# Designing a minibinder for a Lachnospiraceae HTH protein

The target is an HTH cro/C1-type domain-containing protein from Lachnospiraceae.

Target sequence: MRADCVNIGETIRELRIARNISREQMSEMTGISRSHLEKIESGVRRPGIDAYYKIMDVLGVEMVLKNEGKSVQERCAARAQEIFMNSTDRQAAFMIHVLESMAERIDTLT

Starting binder sequence: NISDEEVAKFSPEAKKRIWRKVEKKKNEIIDAAFAEYAKESKGKSSEEKAELLGDVMIDAMQESLAFAEEELEEEAQ

The predicted pose of the binder on its target:
């Protein structure tokens, strides 16, 4: 059993203390009750997705968990999707043509 | 960037000339990208190599597009 995977609450507590933020201040900043934060930090309750993002935003720890556990393929696909969605149809078609040319080159090296 | 309506006004001969020029430059950009990858990937882990390859391919794609757009804009002037 990997302790780091089940100790998210302890990590939250340590980061909060390191930043000199009281549980009361964190409650005010996140909108999460002090009682709920205490349960999260002690490991009695795991935070839901919304609570987690509010806590991480206050602690200044963003984007780390968004990229954890994702394969290189998944990260590359997300980058490509953003690029294509910000282009015109003609531009996207041309970019696909370029990608296909590069993929064919890679295949011929095997 | 140039609109599809403006591109539609080009003669077939101009479109063929532009396409040949763009295709040649694209292949040069791709060659340079793979050469850069071969040089920069030495000694890296499998995951680092995959990330670098993705970076290099995206850069080549965007550079090729920028060249194509520039050629279309020059023809429209």
């Amino acid at each position: 059993m990997r302790a780091d995977c089940v100790n998210i609450g302890e990590t939250i507590r340590e980061l909060r203390i390191a930043r000199n933020i009281s549980r009361e201040q964190m409650s005010e900043m996140t909108g999460i009750s002090r009682s709920h934060l205490e349960k999260i930090e002690s490991g009695v309750r795991r935070p839901g997705i919304d609570a987690y993002y509010k806590i991480m935003d206050v602690l200044g720890v963003e984007m780390v968990l968004k990229n954890e556990g994702k394969s290189v393929q998944e990260r590359c696909a997300a980058r490509a999707q953003e690029i294509f969605m910000n282009s015109t149809d003609r531009q996207a078609a041309f970019m696909i043509h370029v990608l296909e040319s590069m993929a064919e080159r890679i295949d011929t090296l095997t | 960037n140039i609109s599809d309506e403006e591109v539609a006004k080009f003669s077939p001969e101009a479109k063929k000339r532009i396409w040949r020029k763009v295709e040649k430059k694209k292949n040069e950009i791709i060659d340079a990208a793979f050469a850069e990858y071969a040089k920069e990937s030495k000694g890296k882990s499998s995951e680092e190599k995959a990330e670098l390859l993705g970076d290099v391919m995206i850069d080549a794609m965007q550079e090729s597009l920028a060249f194509a757009e520039e050629e279309l804009e020059e023809e429209a002037q």

All structures and binding effects here are model predictions, not experimental findings.

## 1. K26T

K26, in the binder's second helix, hydrogen-bonds to the target's H97 and S101 and rests against V98. Does K26T improve predicted affinity?

No, predicted affinity is steady, and the starting design remains the incumbent, the best so far. Threonine keeps the V98 contact but loses the hydrogen bonds, which suggests they contribute little.

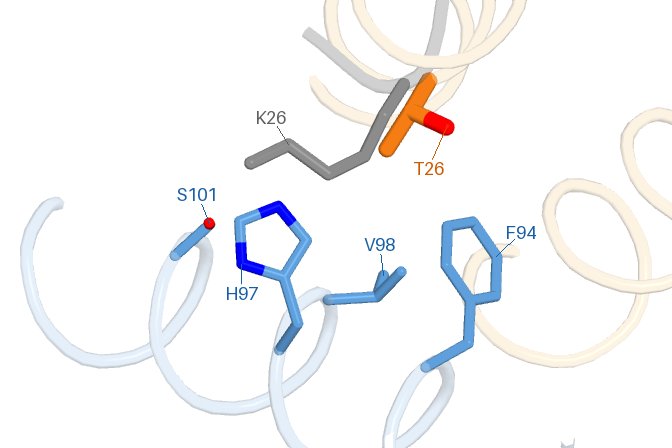
K26T beside target F94, H97, V98 and S101, with the old side chain gray, the new one orange and target residues blue. Throughout, dashed lines are the polar contacts of just the one model drawn; the description keeps to bonds found in a majority of the models.

## 2. S3W+K26N+E51W+L65F

Besides K26, this mutant changes S3, a loop residue grazing target R90, and two third-helix residues: E51, salt-bridged to target R75, and L65, nestled against target Q91, F94 and M95. Is it likely to strengthen binding?

No, it is predicted to weaken it greatly, and the incumbent stays. The model cannot place the binder confidently. Crowding at 65 or the lost charge at 51 could be responsible, but the swaps can't be separated.

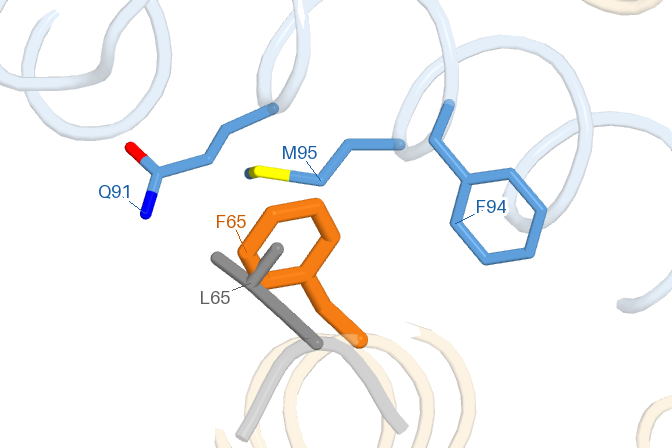
L65F with target Q91, F94 and M95.

## 3. E47N+E51T+M57V+M61F

In the third helix, E47 and E51 pair with target R75, and E47 also touches V72. M57 lies against the target's M102 and I106, and M61 against its I83, F84, M95, V98 and L99. How should this mutant compare with the incumbent?

Predicted binding is much poorer, with no reliable pose, so it is dropped. R75 loses its acidic partners, and flexible methionines give way to stiffer shapes that may not fit. Either could hurt.

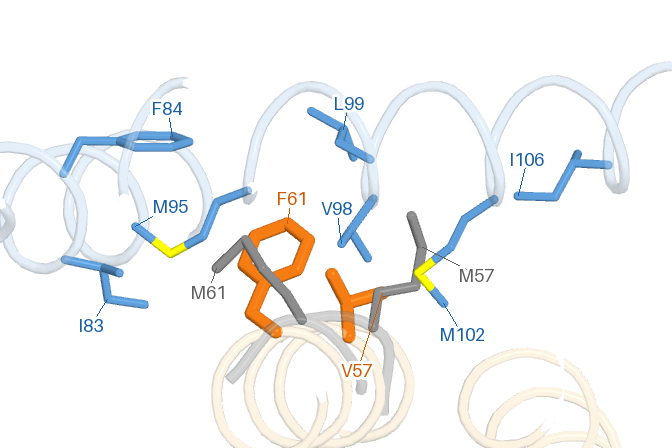
M61F and M57V among target I83, F84, M95, V98, L99, M102 and I106.

## 4. S3Y+V22M+Q62F+E69S

S3 grazes target R90, and second-helix V22 leans on target F94. In the third helix, Q62 brushes target I83, while E69 salt-bridges to R90 and touches Q91. Does this combination raise modelled affinity?

No, predicted affinity drops, and the incumbent holds. F62 settles against I83, but Y3, M22 and S69 make no lasting contact, and binder I2 loses its backbone hydrogen bond to R90. Those losses plausibly outweigh the new packing.

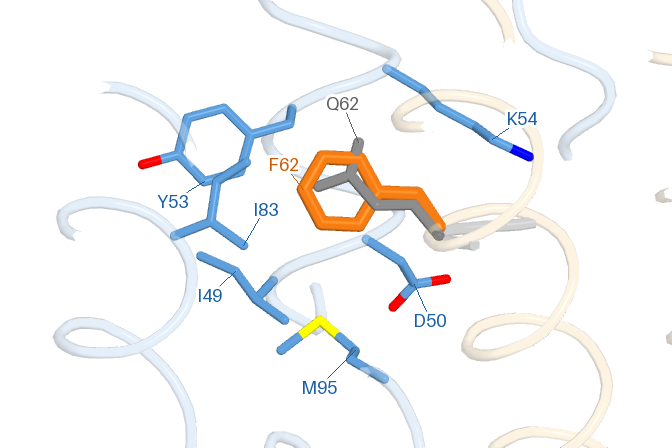
Q62F, with the old binder overlaid on the new pose, and target I49, D50, Y53, K54, I83 and M95.

## 5. I2F+E51V+S64K+A68P

I2, in the opening loop, makes a backbone hydrogen bond with target R90, and E51 pairs with target R75. On the third helix, S64 and A68 sit against target F94, with S64 also touching V98. Are these swaps likely to tighten binding?

No, they are expected to loosen it severely and are discarded. No convincing pose emerges. Proline tends to break helices, and lysine puts a long, charged chain against a greasy surface, though neither is tested alone.

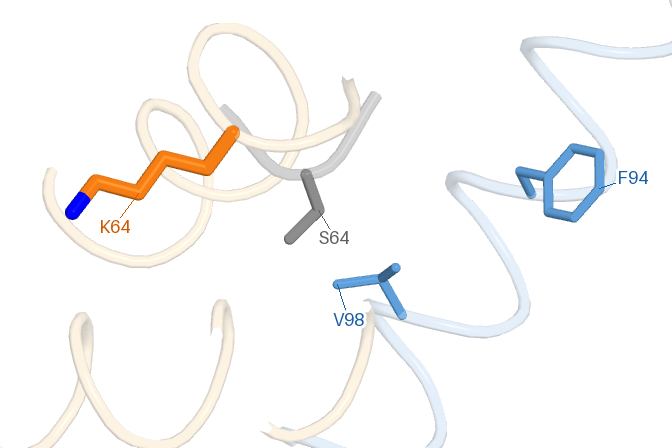
S64K next to target F94 and V98.

## 6. A38R

A38, late in the second helix, has no steady contact with the target. What should we expect from A38R?

Binding is predicted to improve, and this mutant becomes the incumbent. Arginine reaches target L109, although binder M61 loses contact with target I83 and L99. The longer side chain may help by extending the interface toward the target's C-terminus.

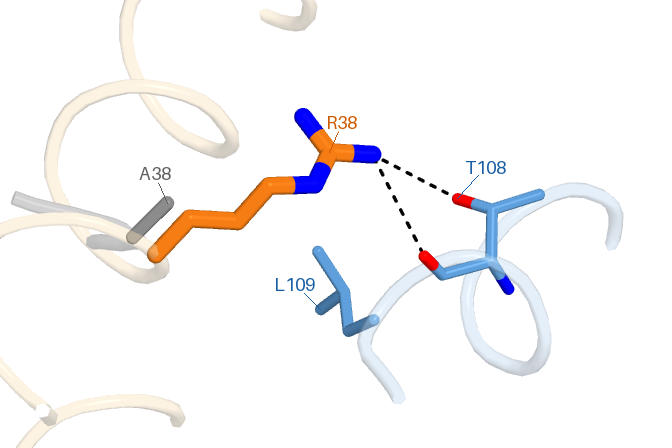
A38R near target T108 and L109.

## 7. N1S

N1, the binder's first residue, only skims target Q91. Does N1S improve predicted affinity?

No, computed affinity holds level, so asparagine stays. Serine hydrogen-bonds to Q91, but a bond at a chain end, probably mobile and competing with water, may be worth little.

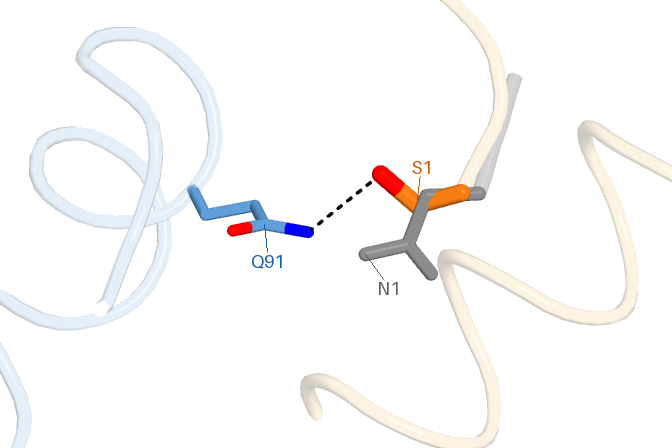
N1S beside target Q91.

## 8. Y37Q+R38V+L65M+A68G

Binder Y37 and R38 both rest on target L109. On the third helix, L65 touches target Q91, F94 and M95, and A68 touches F94. Is this mutant expected to strengthen binding?

No, it is predicted to weaken it and is set aside. Q37, V38 and G68 lose steady contact, and M65 keeps Q91 and M95 but not F94. Binder I30, E69 and L72 gain contacts elsewhere, apparently too little to offset the thinner packing on L109 and F94.

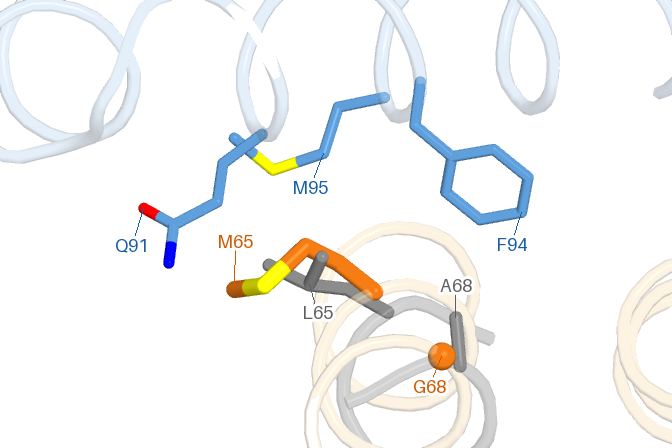
L65M and A68G with target Q91, F94 and M95.

## 9. I30Y

I30, midway along the second helix, sits against target M102. How is I30Y expected to compare with the incumbent?

It is predicted to be far worse, with no trustworthy pose, and isoleucine stays. The likeliest explanation is that this spot between the helices has no room for a large ring with a polar tip.

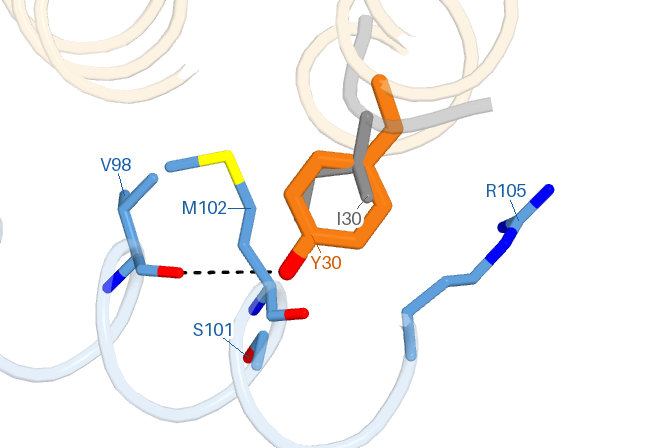
I30Y amid target V98, S101, M102 and R105.

## 10. Q62L

Q62, on the third helix, just brushes target I83. Does Q62L increase computed affinity?

Yes, predicted affinity improves, making this the incumbent. Leucine touches target I83 and M95 only lightly, so contacts alone hardly explain the gain. A nonpolar, helix-friendly residue may suit the edge of this hydrophobic patch better than an amide.

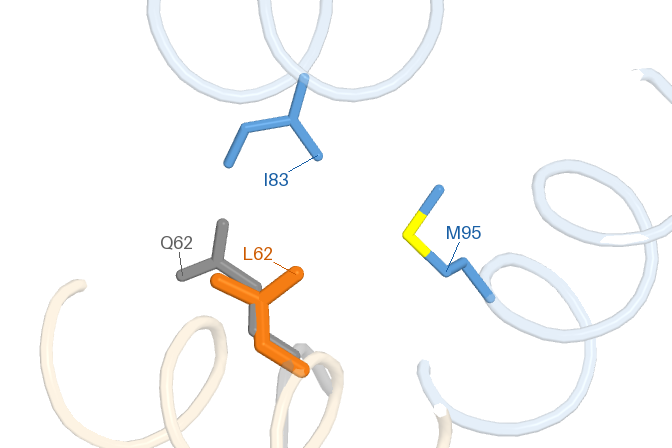
Q62L with target I83 and M95.

## 11. D31E+D55N+I58F+L72E

Second-helix D31 salt-bridges to target R105. Along the third helix, D55 pairs with target R79, I58 lies against R79 and I83, and L72 grazes target R90. Is this set likely to strengthen binding?

Yes, it is predicted to, and all four swaps join the incumbent. F58 spreads across target C76, R79, A80 and I83. E31 keeps the R105 bridge, and N55 hydrogen-bonds to R79. E72 takes over the R90 bridge from binder E69, which now hydrogen-bonds to target Q91. The ring's broader packing is an appealing explanation, but no single swap can claim the credit.

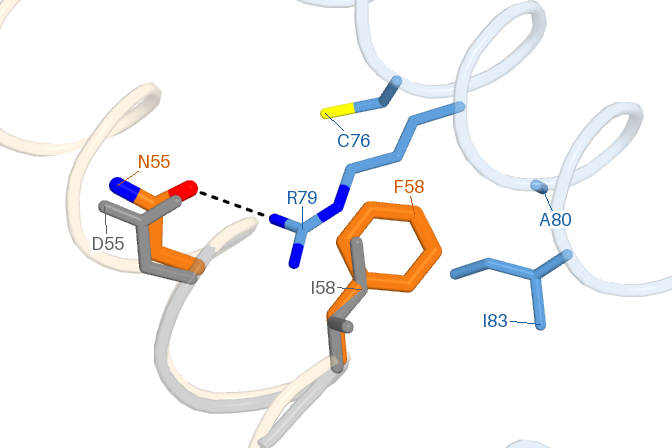
I58F and D55N against target C76, R79, A80 and I83.

## 12. E23L

E23, in the second helix, lies against target H97 and hydrogen-bonds to it. What is the expected effect of E23L?

Predicted binding is comparable, so glutamate stays. Leucine keeps the packing without the hydrogen bond, and binder W19 gains contact with target F94. The bond may be dispensable, or the new packing may compensate.

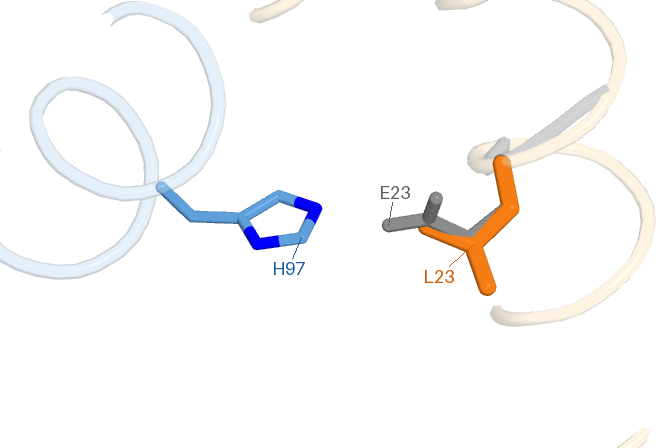
E23L beside target H97, with the old binder overlaid on the new pose.

## 13. E69D

Binder E69 now hydrogen-bonds to target Q91. Does shortening it with E69D improve predicted affinity?

No, modelled affinity is about the same, and the incumbent is unchanged. Aspartate makes the same bond, so either length of acid seems to serve.

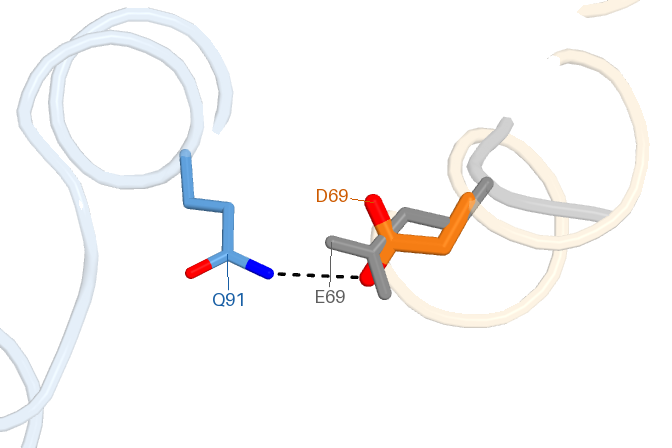
E69D next to target Q91.

## 14. F34H

F34, on the second helix, is cradled by target M102, I106, L109 and T110. Is F34H likely to strengthen binding?

No, it is predicted to weaken it sharply, and phenylalanine stays. The model finds no dependable pose. Histidine is also aromatic, but it is smaller and polar, and burying its nitrogens in this largely hydrophobic site is presumably costly.

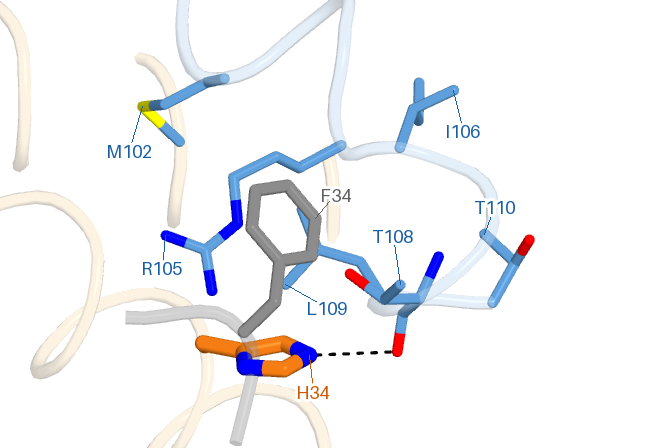
F34H among target M102, R105, I106, T108, L109 and T110.

## 15. E31D

Binder E31 forms a salt bridge with target R105. How should E31D, a return to the starting residue, compare?

Binding is expected to be similar, and E31 is retained. Aspartate keeps the bridge, which suggests that D31E was not what drove the predicted gain in mutant 11.

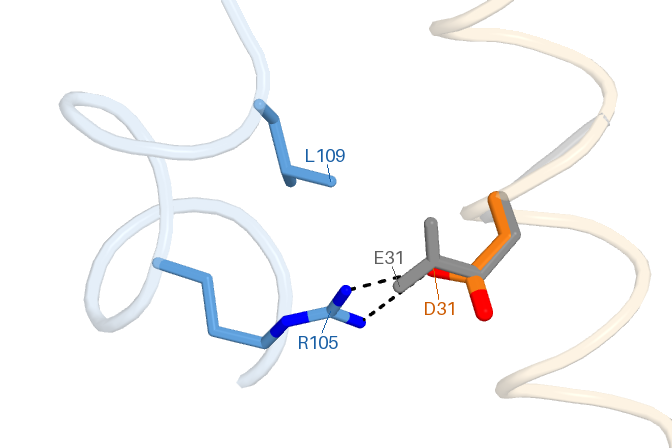
E31D with target R105 and L109.

## 16. K26Q+A50L+M57V+A68V

Binder K26 engages target H97, V98 and S101. Along the third helix, A50 touches target V72, M57 touches M102 and I106, and A68 touches F94. Does this mutant improve modelled affinity?

No, predicted affinity falls steeply, and it is rejected. L50 and V68 keep their partners, but Q26 makes only glancing contacts and V57 misses I106. Other contacts shift too, with binder E23 leaving target H97. Since K26T was tolerated, suspicion falls more on the third helix, where valines are poor helix formers and larger residues replace the alanines.

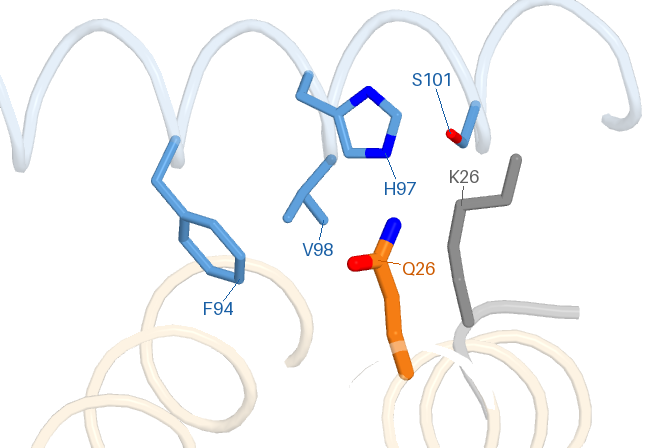
K26Q near target F94, H97, V98 and S101.

## 17. M57L

Binder M57 spans target M102 and I106. Is M57L, on its own, likely to strengthen binding?

No, it is expected to weaken it, so methionine stays. Leucine keeps M102 but loses I106, as valine did in mutant 16. The site seems to need methionine's long, unbranched reach as well as its hydrophobicity.

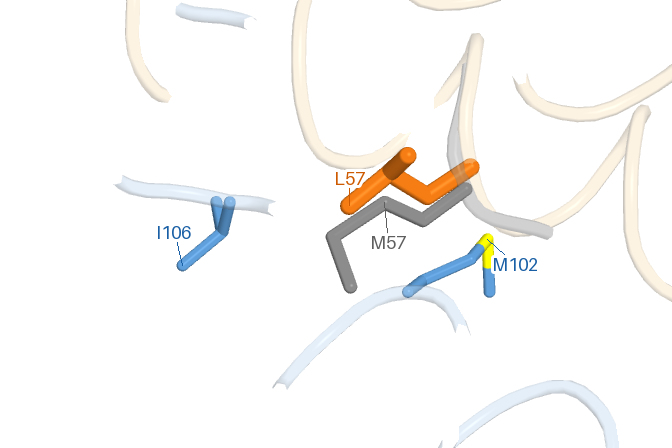
M57L with target M102 and I106.

## 18. D4Q

D4, in the binder's first helix, salt-bridges to target R90. What outcome should we expect from D4Q?

Computed binding is comparable, and aspartate stays. Glutamine rests against R90 without the charge pairing. Binder E72 also pairs with that arginine in the incumbent, which may make D4's charge redundant.

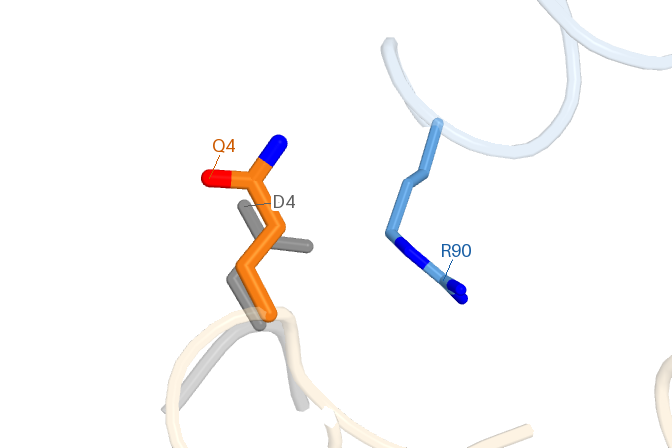
D4Q beside target R90.

## What this target wants

The best design is mutant 11, carrying D31E+A38R+D55N+I58F+Q62L+L72E. It is predicted to bind far better than the starting design, with a confidently modelled interface.

Final binder sequence: NISDEEVAKFSPEAKKRIWRKVEKKKNEIIEAAFAEYRKESKGKSSEEKAELLGNVMFDAMLESLAFAEEEEEEEAQ

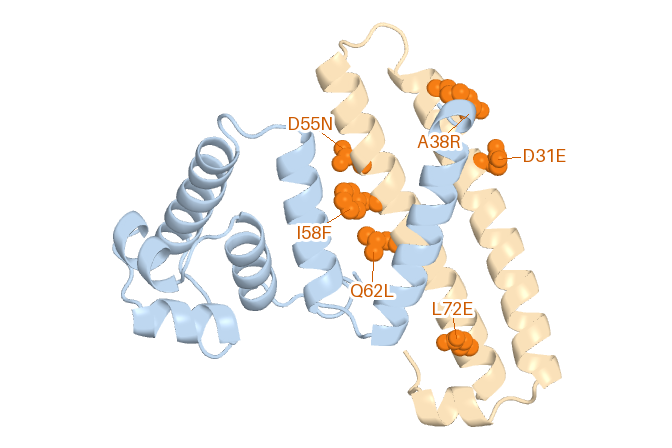
The final complex, with the target pale blue, the binder pale orange and side chains that differ from the start as orange spheres.

The predictions favor close-fitting hydrophobic side chains along the target's C-terminal helix. The clearest cases are compact I30 against target M102, nonpolar aromatic F34 against M102, I106 and L109, and long, flexible M57 reaching I106. Binder M61 and L65 cover the target's M95 region, with small S64 and A68 against its F94, though these were changed only in groups.

At the edges, the predictions favor arginine at binder position 38, reaching target L109 and T110, and leucine at 62 beside target I83. The best design also lays F58 across target C76 to I83 and offers acids or an amide to the target's arginines: E51 to R75, N55 to R79, E72 to R90 and E31 to R105. Binder positions 1, 4, 23, 26, 31 and 69 each tolerate the single swap tried, with no predicted gain.

The predictions argue against a bulky ring at binder position 30, a polar ring at 34 and branching at 57. More tentatively, they discourage removing the acid at 51 or putting lysine, proline or glycine against target F94.